# Reshaping a nanobody against a helix-turn-helix protein

The target is a helix-turn-helix domain-containing protein from Bacillaceae, and the starting design is a nanobody that rests against it with all three binding loops, CDR1, CDR2 and CDR3. Every structure and binding outcome here is computed rather than measured.

Target sequence: MNEYIMQPVDIRQWVYDNVYTTPEALSYLGVSRSRMSRMIKDGKITPIKKLGCTSLFLREDLEKKLEELIVLRAKYSPNGS

Starting nanobody: EVKLVESGGGLVQPGGSLRLSCAASGFTIRPYVIGWYRQTPGKQRDLVADITPGGVANYGDSVKGRFTISRDNTKNTVYLQMNSLKPEDTAVYYCAASRFLGSDPDYWGQGTQVTVSS

Modelled complex:
Amino acid sequence: MNEYIMQPVDIRQWVYDNVYTTPEALSYLGVSRSRMSRMIKDGKITPIKKLGCTSLFLREDLEKKLEELIVLRAKYSPNGS
Amino acid sequence: EVKLVESGGGLVQPGGSLRLSCAASGFTIRPYVIGWYRQTPGKQRDLVADITPGGVANYGDSVKGRFTISRDNTKNTVYLQMNSLKPEDTAVYYCAASRFLGSDPDYWGQGTQVTVSS
């Protein structure tokens, strides 16, 4: 028995909705490439897969990080876009 | 009840300005990509502008430099400032919320009419 078959899963759609490439993650969080690299190096966000300068991120990890970044931006730039 | 409500549409002369608002209730916009779309009769809805949760804006080529999208998560509202309006900007403008860049919106507003004519 394969536990994955308990309900239908559109794996292509799920990946499309839940996996971000590096450019998508930068845009979503509103951070520079260098800041992202530093966060990865410091273990503050962990890609699910990394090859060279290309990374893949889970949406839920980016959402958690976004909440942290929103708080920081409110402290230093409360009216910034 | 989940709602997106657009406001600020109307009749304006060419060269004029309007500011559209999209107020959300029943959910928080914080994790959403919010977009403005427009539709003329007989055509598909076209993306005008969107803004990520991180505040990064993207614009359609025909509106770059004239329109500015912004978000205020504390007011649960997104704005579209439309300057230098042209007759070809005449359309129904819709606000929409998507969980993800490039995904189909989860929620749509009912739309607000913008008419640019002499």

Residues are numbered sequentially along each chain, without an antibody numbering scheme.

The nanobody's CDR2 lies against target Ser27, Tyr28 and Leu66. In CDR1, Arg30 reaches the helix carrying target Glu67 and Ile70. CDR3 meets target Tyr16, Asp17, Glu24 and Arg59, and the loop's Arg99 forms a salt bridge with target Glu63 while sitting near the like charge of target Arg59.

## CDR2 and its neighbouring loops

The first mutant combines Pro53Trp and Gly54Tyr in CDR2. Pro53 rests against target Tyr28 and Leu66, while Gly54 makes a backbone-to-backbone hydrogen bond with that same tyrosine. The mutant is predicted to bind worse, so the starting design stays. No reliable binding pose emerges, possibly because two large rings are hard to accommodate where the backbones approach so closely.

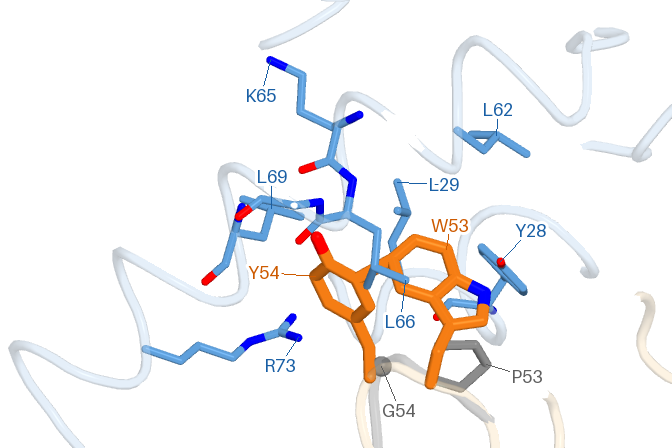
Pro53Trp and Gly54Tyr overlaid on the earlier pose near target Tyr28 and Leu66, with old side chains gray, new ones orange and target residues blue. Only one of the repeated predictions is pictured each time, with dashes for its possible hydrogen bonds; some don't hold up in repeat predictions, and the text doesn't count them.

Next come Arg30Ser, Val56Ile and Asp104Ala. Arg30 forms a salt bridge with target Glu67 and leans on target Ile70, Val56 touches target Ser27, and Asp104 has no steady partner. The result is a predicted loss, and the changes are dropped. The nanobody cannot be placed with confidence, which leaves the responsible change unclear.

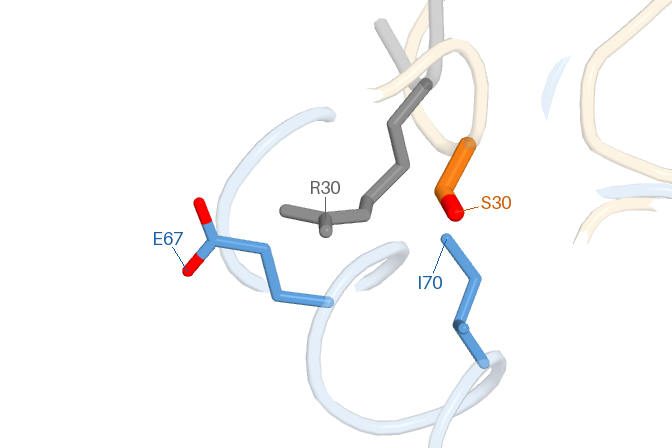
Arg30Ser beside target Glu67 and Ile70.

Arg30Ser returns with Ser103Thr, at a CDR3 serine that only grazes target Tyr16 and Asp17. Predicted binding is essentially unchanged, and the starting design is kept. Ser30 just brushes target Leu66 and Ile70, while Thr103 settles against target Tyr16. Either the salt bridge from Arg30 is worth little, or the threonine's contact makes up for it.

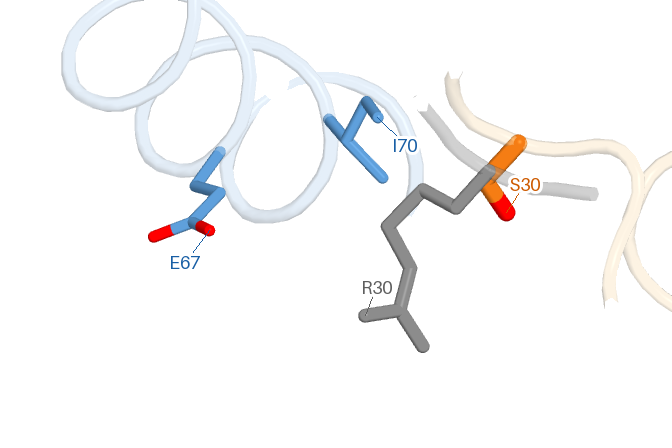
Arg30Ser in this pairing, shown with target Glu67 and Ile70.

Thr52Lys and Gly102Ser alter two hydrogen-bonding positions. Thr52 bonds to the backbone of target Ser27 and lies against target Ser27 and Tyr28, and the backbone of Gly102 bonds to target Tyr16. This mutant is predicted to bind worse and is set aside. Its pose is uncertain, but a long, charged lysine is plausibly a poor substitute for threonine's short-range bond.

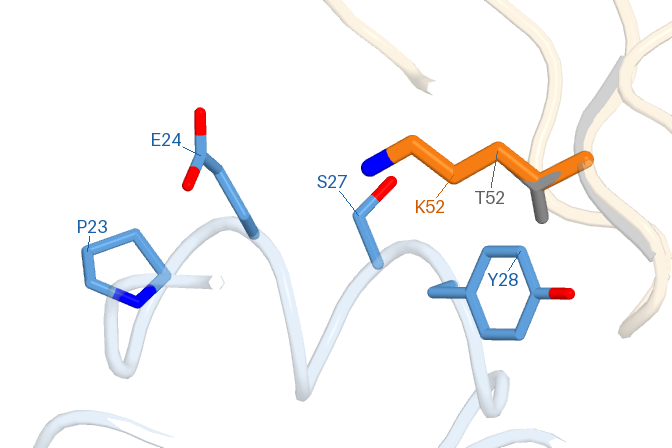
Thr52Lys overlaid on the earlier pose near target Glu24, Ser27 and Tyr28.

Gly54Trp and Ser103Met enlarge the glycine bonded to target Tyr28 and the serine skimming target Tyr16 and Asp17. A predicted loss follows, and neither is kept. No dependable pose is found. Bulk at position 54 may disturb the close approach of CDR2, though the methionine could also contribute.

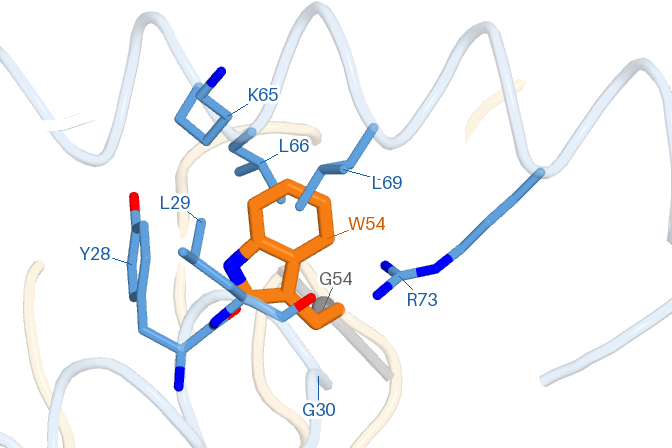
Gly54Trp overlaid on the earlier pose among target Tyr28, Leu29, Leu66 and Arg73.

## CDR3 and the flanking contacts

Val56Arg replaces the valine touching target Ser27, and Phe100Ile replaces the ring lying against target Asp17 and Arg59. The pair is predicted to bind worse, leaving the starting design in place. With no trustworthy pose, the contacts cannot say whether the added charge or the branched isoleucine is the problem.

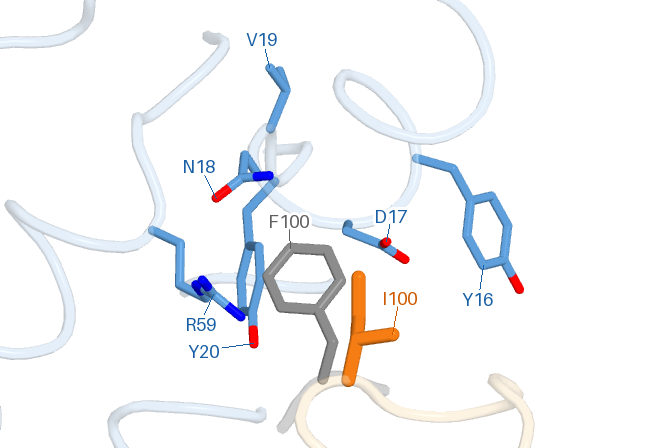
Phe100Ile overlaid on the earlier pose near target Asp17, Tyr20 and Arg59.

The next mutant carries Pro31Asn and Gly102Arg. Pro31 makes only glancing contact with target Tyr28 and Leu66, and Gly102 offers its backbone hydrogen bond to target Tyr16. The predicted gain is large, and this becomes the best design so far.

Asn31 now hydrogen-bonds to target Glu67. Arg102 keeps the backbone bond, adds hydrogen bonds to the backbone of target Tyr16 and Val19, and lies along target Tyr16 and Glu24, forming a salt bridge with the glutamate. Arginine probably suits this spot because its long side chain ends in a group that can serve both backbone oxygens and an acid. The two changes arrive together, however, so their shares are unknown.

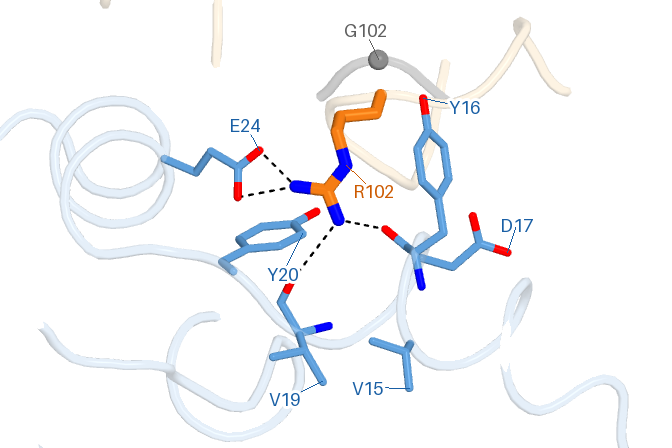
Gly102Arg with target Tyr16, Val19, Tyr20 and Glu24.

On this new background, Asn31Ser shortens the residue bonded to target Glu67, and Pro53Asp puts an acid where proline meets target Tyr28 and Leu66. The mutant is predicted to bind far worse and is discarded. It adopts a different pose, with Ser31 bonded to target Asp17, and Asp53 bonded to target Tyr20 and paired with target Arg59. A charge may be unwelcome on the proline's nonpolar patch, and new polar contacts need not repay the loss of the original fit.

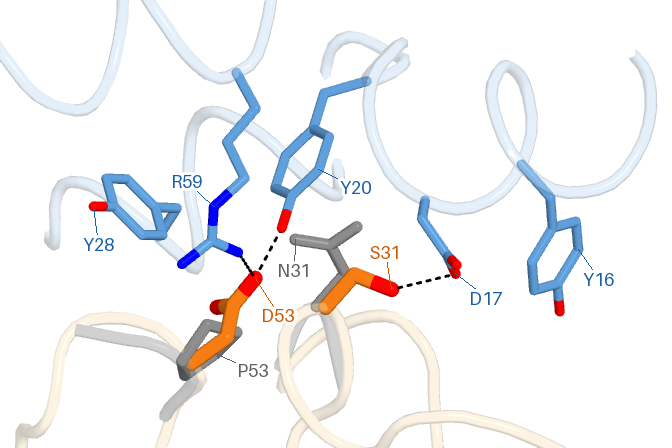
Asn31Ser and Pro53Asp near target Asp17, Tyr20 and Arg59, with the earlier binder overlaid on the mutant's pose.

Arg30His and Phe100Met follow. Arg30 touches target Glu67 and Ile70, with a salt bridge to the former, and Phe100 sits against target Asp17 and Arg59. This mutant is predicted to bind better, and both changes are carried forward.

His30 retains only the contact with target Ile70, while Met100 fits against target Tyr20, Tyr28 and Arg59. Thr52 gains contact with target Tyr28, and Arg102 takes up packing against target Tyr20 as Leu101 gives it up. Arg99 loses both its salt bridge to target Glu63 and its closeness to target Arg59. A flexible methionine between aromatic rings and reduced charge repulsion are both plausible contributors.

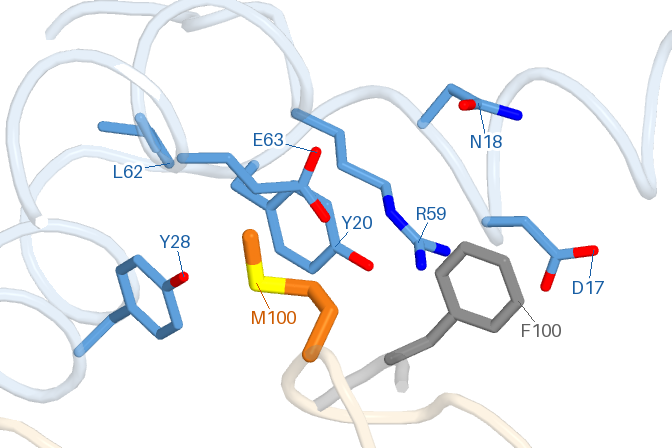
Phe100Met among target Asp17, Tyr20, Tyr28 and Arg59.

## The surface around target Glu24 and Tyr28

Pro53Phe, Gly54Ser and Arg102Trp alter two loops at once. Pro53 and Gly54 hold target Tyr28, with the proline also on target Leu66, while Arg102 engages target Tyr16, Val19, Tyr20 and Glu24. A large predicted loss rules the mutant out. No convincing pose remains. Tryptophan cannot supply arginine's salt bridge, which may compound crowding in CDR2.

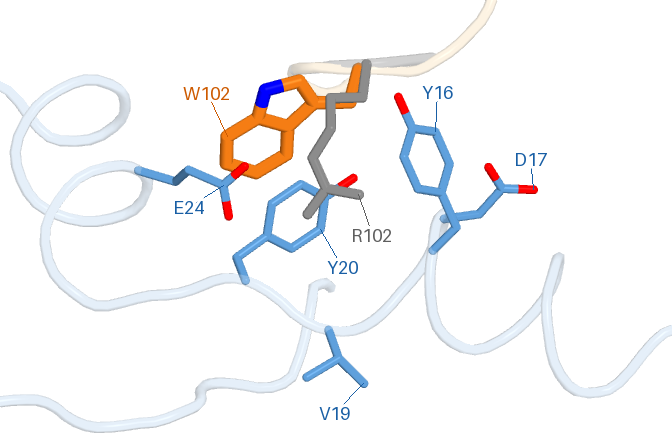
Arg102Trp overlaid on the earlier pose near target Tyr16, Val19 and Glu24.

His30Val, Pro53Leu and Arg102Leu bring in aliphatic side chains. His30 touches target Ile70, Pro53 meets target Tyr28 and Leu66, and Arg102 bonds to the target's backbone and Glu24. The mutant is predicted to bind far worse and is not kept. Its placement is unresolved, but leucine's side chain can make none of arginine's polar bonds, a likely part of the cost.

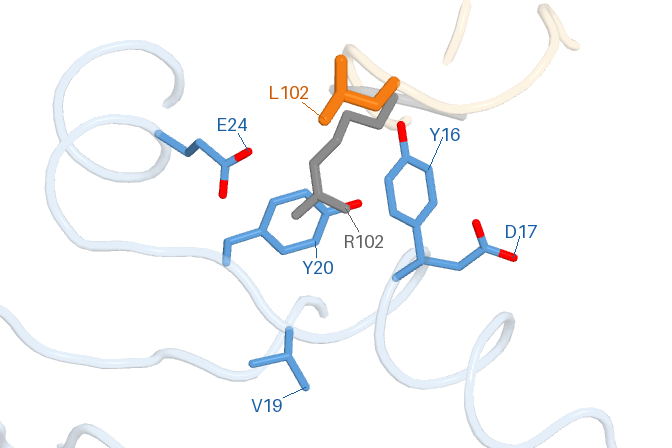
Arg102Leu overlaid on the earlier pose near target Tyr16, Tyr20 and Glu24.

His30Phe and Gly54Glu replace the histidine on target Ile70 and the glycine bonded to target Tyr28. The predicted loss is large, so the best design so far stands. The mutant has no settled pose even with Arg102 present, suggesting that the arginine cannot hold the interface alone.

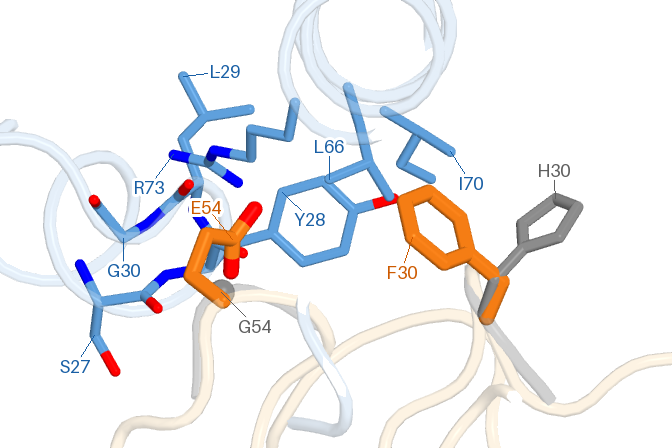
His30Phe and Gly54Glu overlaid on the earlier pose near target Tyr28, Ile70 and Arg73.

Asn31Phe and Gly54His change the residues that hydrogen-bond to target Glu67 and Tyr28, respectively. This pair is predicted to bind far worse and is dropped. Phe31 leans on target Ile70, and His54 bonds to target Arg73 and the backbone of target Leu29. Elsewhere, Val33 and Arg99 pick up target Tyr28, and Met100 reaches target Leu62. These additions apparently fail to replace the original hydrogen bonds.

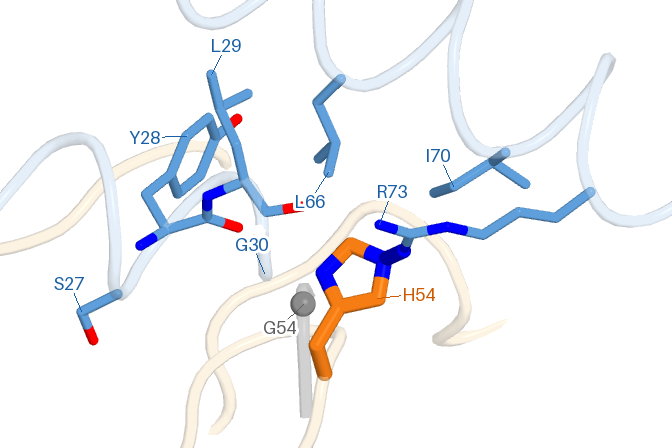
Gly54His with target Tyr28, Leu29, Gly30 and Arg73.

Within CDR3, Arg102Asn shortens the side chain that reaches the target's backbone and Glu24, and Ser103Ile replaces a serine now hydrogen-bonded to target Arg59. The outcome is a large predicted loss, and neither change survives. No pose is well supported. Asparagine lacks arginine's reach and charge, and isoleucine lacks a hydroxyl, so both sets of bonds probably suffer.

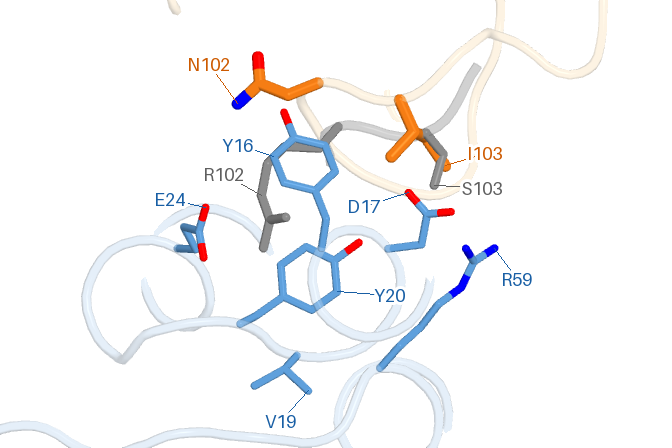
Arg102Asn and Ser103Ile overlaid on the earlier pose near target Tyr16, Glu24 and Arg59.

Gly54Tyr is next paired with Arg102Lys, affecting the glycine's bond to target Tyr28 and the arginine's network around target Glu24. The mutant is predicted to bind worse and is passed over. Tyr54 spreads across target Gly30, Leu66, Ile70 and Arg73 but lacks the backbone bond. Lys102 keeps the salt bridge and none of arginine's other contacts. Charge alone may therefore be insufficient at position 102, although the tyrosine clouds the comparison.

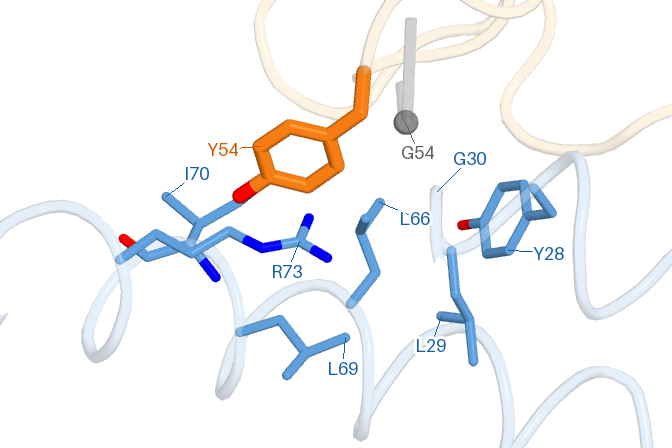
Gly54Tyr among target Gly30, Leu66, Ile70 and Arg73.

## The loops across target Tyr20 and Ser27

Pro53Gln and Met100Lys make two nonpolar positions polar. Pro53 lies on target Tyr28 and Leu66, and Met100 on target Tyr20, Tyr28 and Arg59. Predicted binding is far worse, and both changes are rejected. Gln53 keeps the proline's partners, but the pose shifts as Lys100 bonds to target Glu24 and the backbone of target Tyr16 and Val19. Asn31 and Leu101 lose their hydrogen bonds, and Arg99 again approaches target Arg59. The lysine seems to compete for the site used by Arg102.

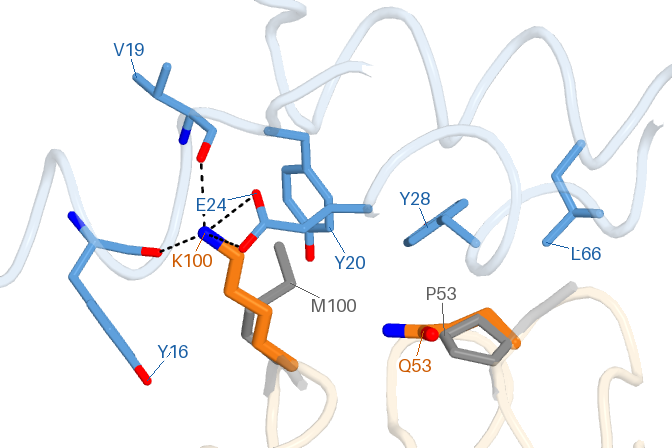
Pro53Gln and Met100Lys near target Tyr20, Glu24 and Tyr28, with the earlier binder overlaid on the mutant's pose.

Gly54Ala adds a methyl group to the glycine bonded to target Tyr28, and Val56Thr introduces a hydroxyl where valine touches target Ser27. They bring a predicted loss and are left behind. Thr56 gains a hydrogen bond to the backbone of target Ser27, while Ala54 touches target Leu29 and loses the glycine's bond. Even a very small side chain may upset the backbone geometry here.

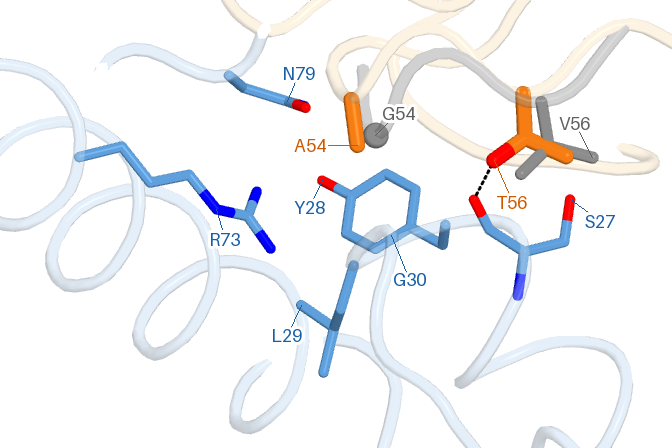
Gly54Ala and Val56Thr beside target Ser27, Tyr28 and Leu29.

Another mutant combines His30Ser, Leu101Ile and Asp106Ala. His30 rests on target Ile70, and Asp106 has no lasting contact. Leu101 touches target Glu24 and Tyr28 and bonds through its backbone to target Tyr20. A predicted gain makes this the best design so far.

Ser30 still meets target Ile70, and Ala106 remains without a partner. Ile101 preserves the backbone bond and the contact with target Glu24, but packs against target Tyr20 instead of Tyr28. Its branching may fit that surface better, though such modest contact differences do not clearly explain the gain.

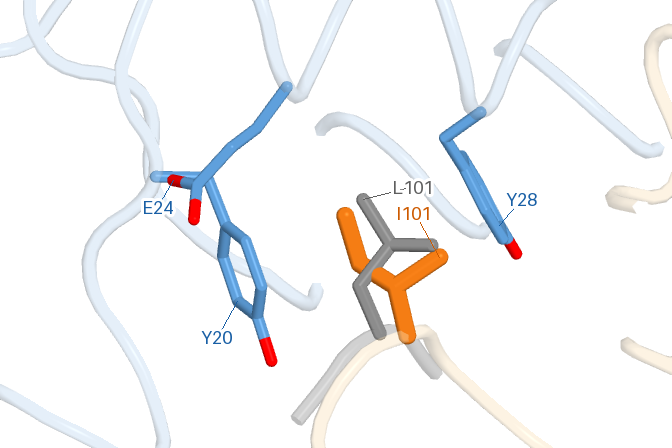
Leu101Ile with target Tyr20, Glu24 and Tyr28.

Ile101Ser and Arg102Tyr replace neighbours that both contact target Tyr20 and Glu24, the arginine also bonding to the backbone of target Tyr16 and Val19. The mutant is predicted to bind far worse and is not adopted. It finds no reliable pose, plausibly because it gives up nonpolar packing and a salt bridge together.

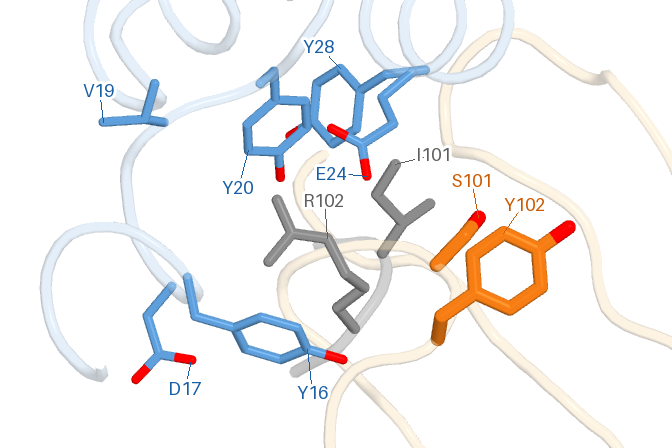
Ile101Ser and Arg102Tyr near target Tyr16, Tyr20 and Glu24.

## The interface as a whole

The best design overall carries Arg30Ser, Pro31Asn, Phe100Met, Leu101Ile, Gly102Arg and Asp106Ala, and is predicted to bind far better than the start. Its interface is modelled with confidence, with CDR2 unchanged and framework residue Thr74 touching target Asn79.

Final nanobody: EVKLVESGGGLVQPGGSLRLSCAASGFTISNYVIGWYRQTPGKQRDLVADITPGGVANYGDSVKGRFTISRDNTKNTVYLQMNSLKPEDTAVYYCAASRMIRSDPAYWGQGTQVTVSS

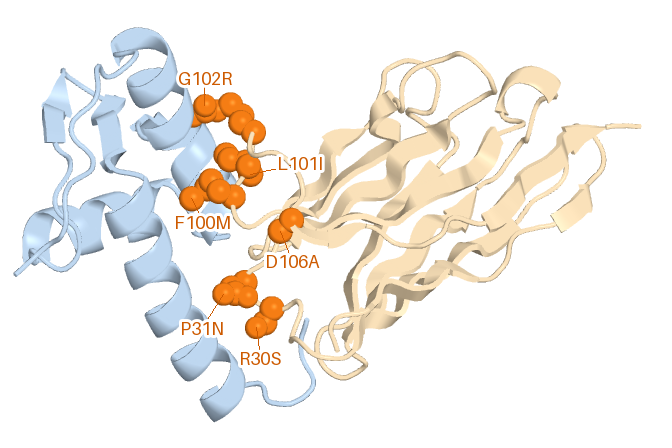
The final complex, with the target pale blue, the binder pale orange and side chains that differ from the start as orange spheres.

In CDR3, the predictions favor arginine at position 102, where it pairs with target Glu24 and bonds to the backbone of target Tyr16 and Val19. Beside it they favor nonpolar Met100 and Ile101 against target Tyr20, and a small hydrogen-bonding Ser103 facing target Arg59.

In CDR2, they favor compact residues around target Ser27 and Tyr28: Thr52, Pro53, Val56 and especially Gly54 with its backbone bond. In CDR1, position 30 can be small and needs no positive charge. Asparagine is the preferred residue among those tried at 31, although its bond to target Glu67 is not among the final model's contacts.

The predictions argue against any side chain at 54, bulky or polar replacements at 53, lysine at 100 and giving up arginine at 102. Because every mutant combines changes, each preference is an inference. Together they point to a binder that keeps CDR2 close to the target's backbone and uses CDR3 for both packing and charge pairing.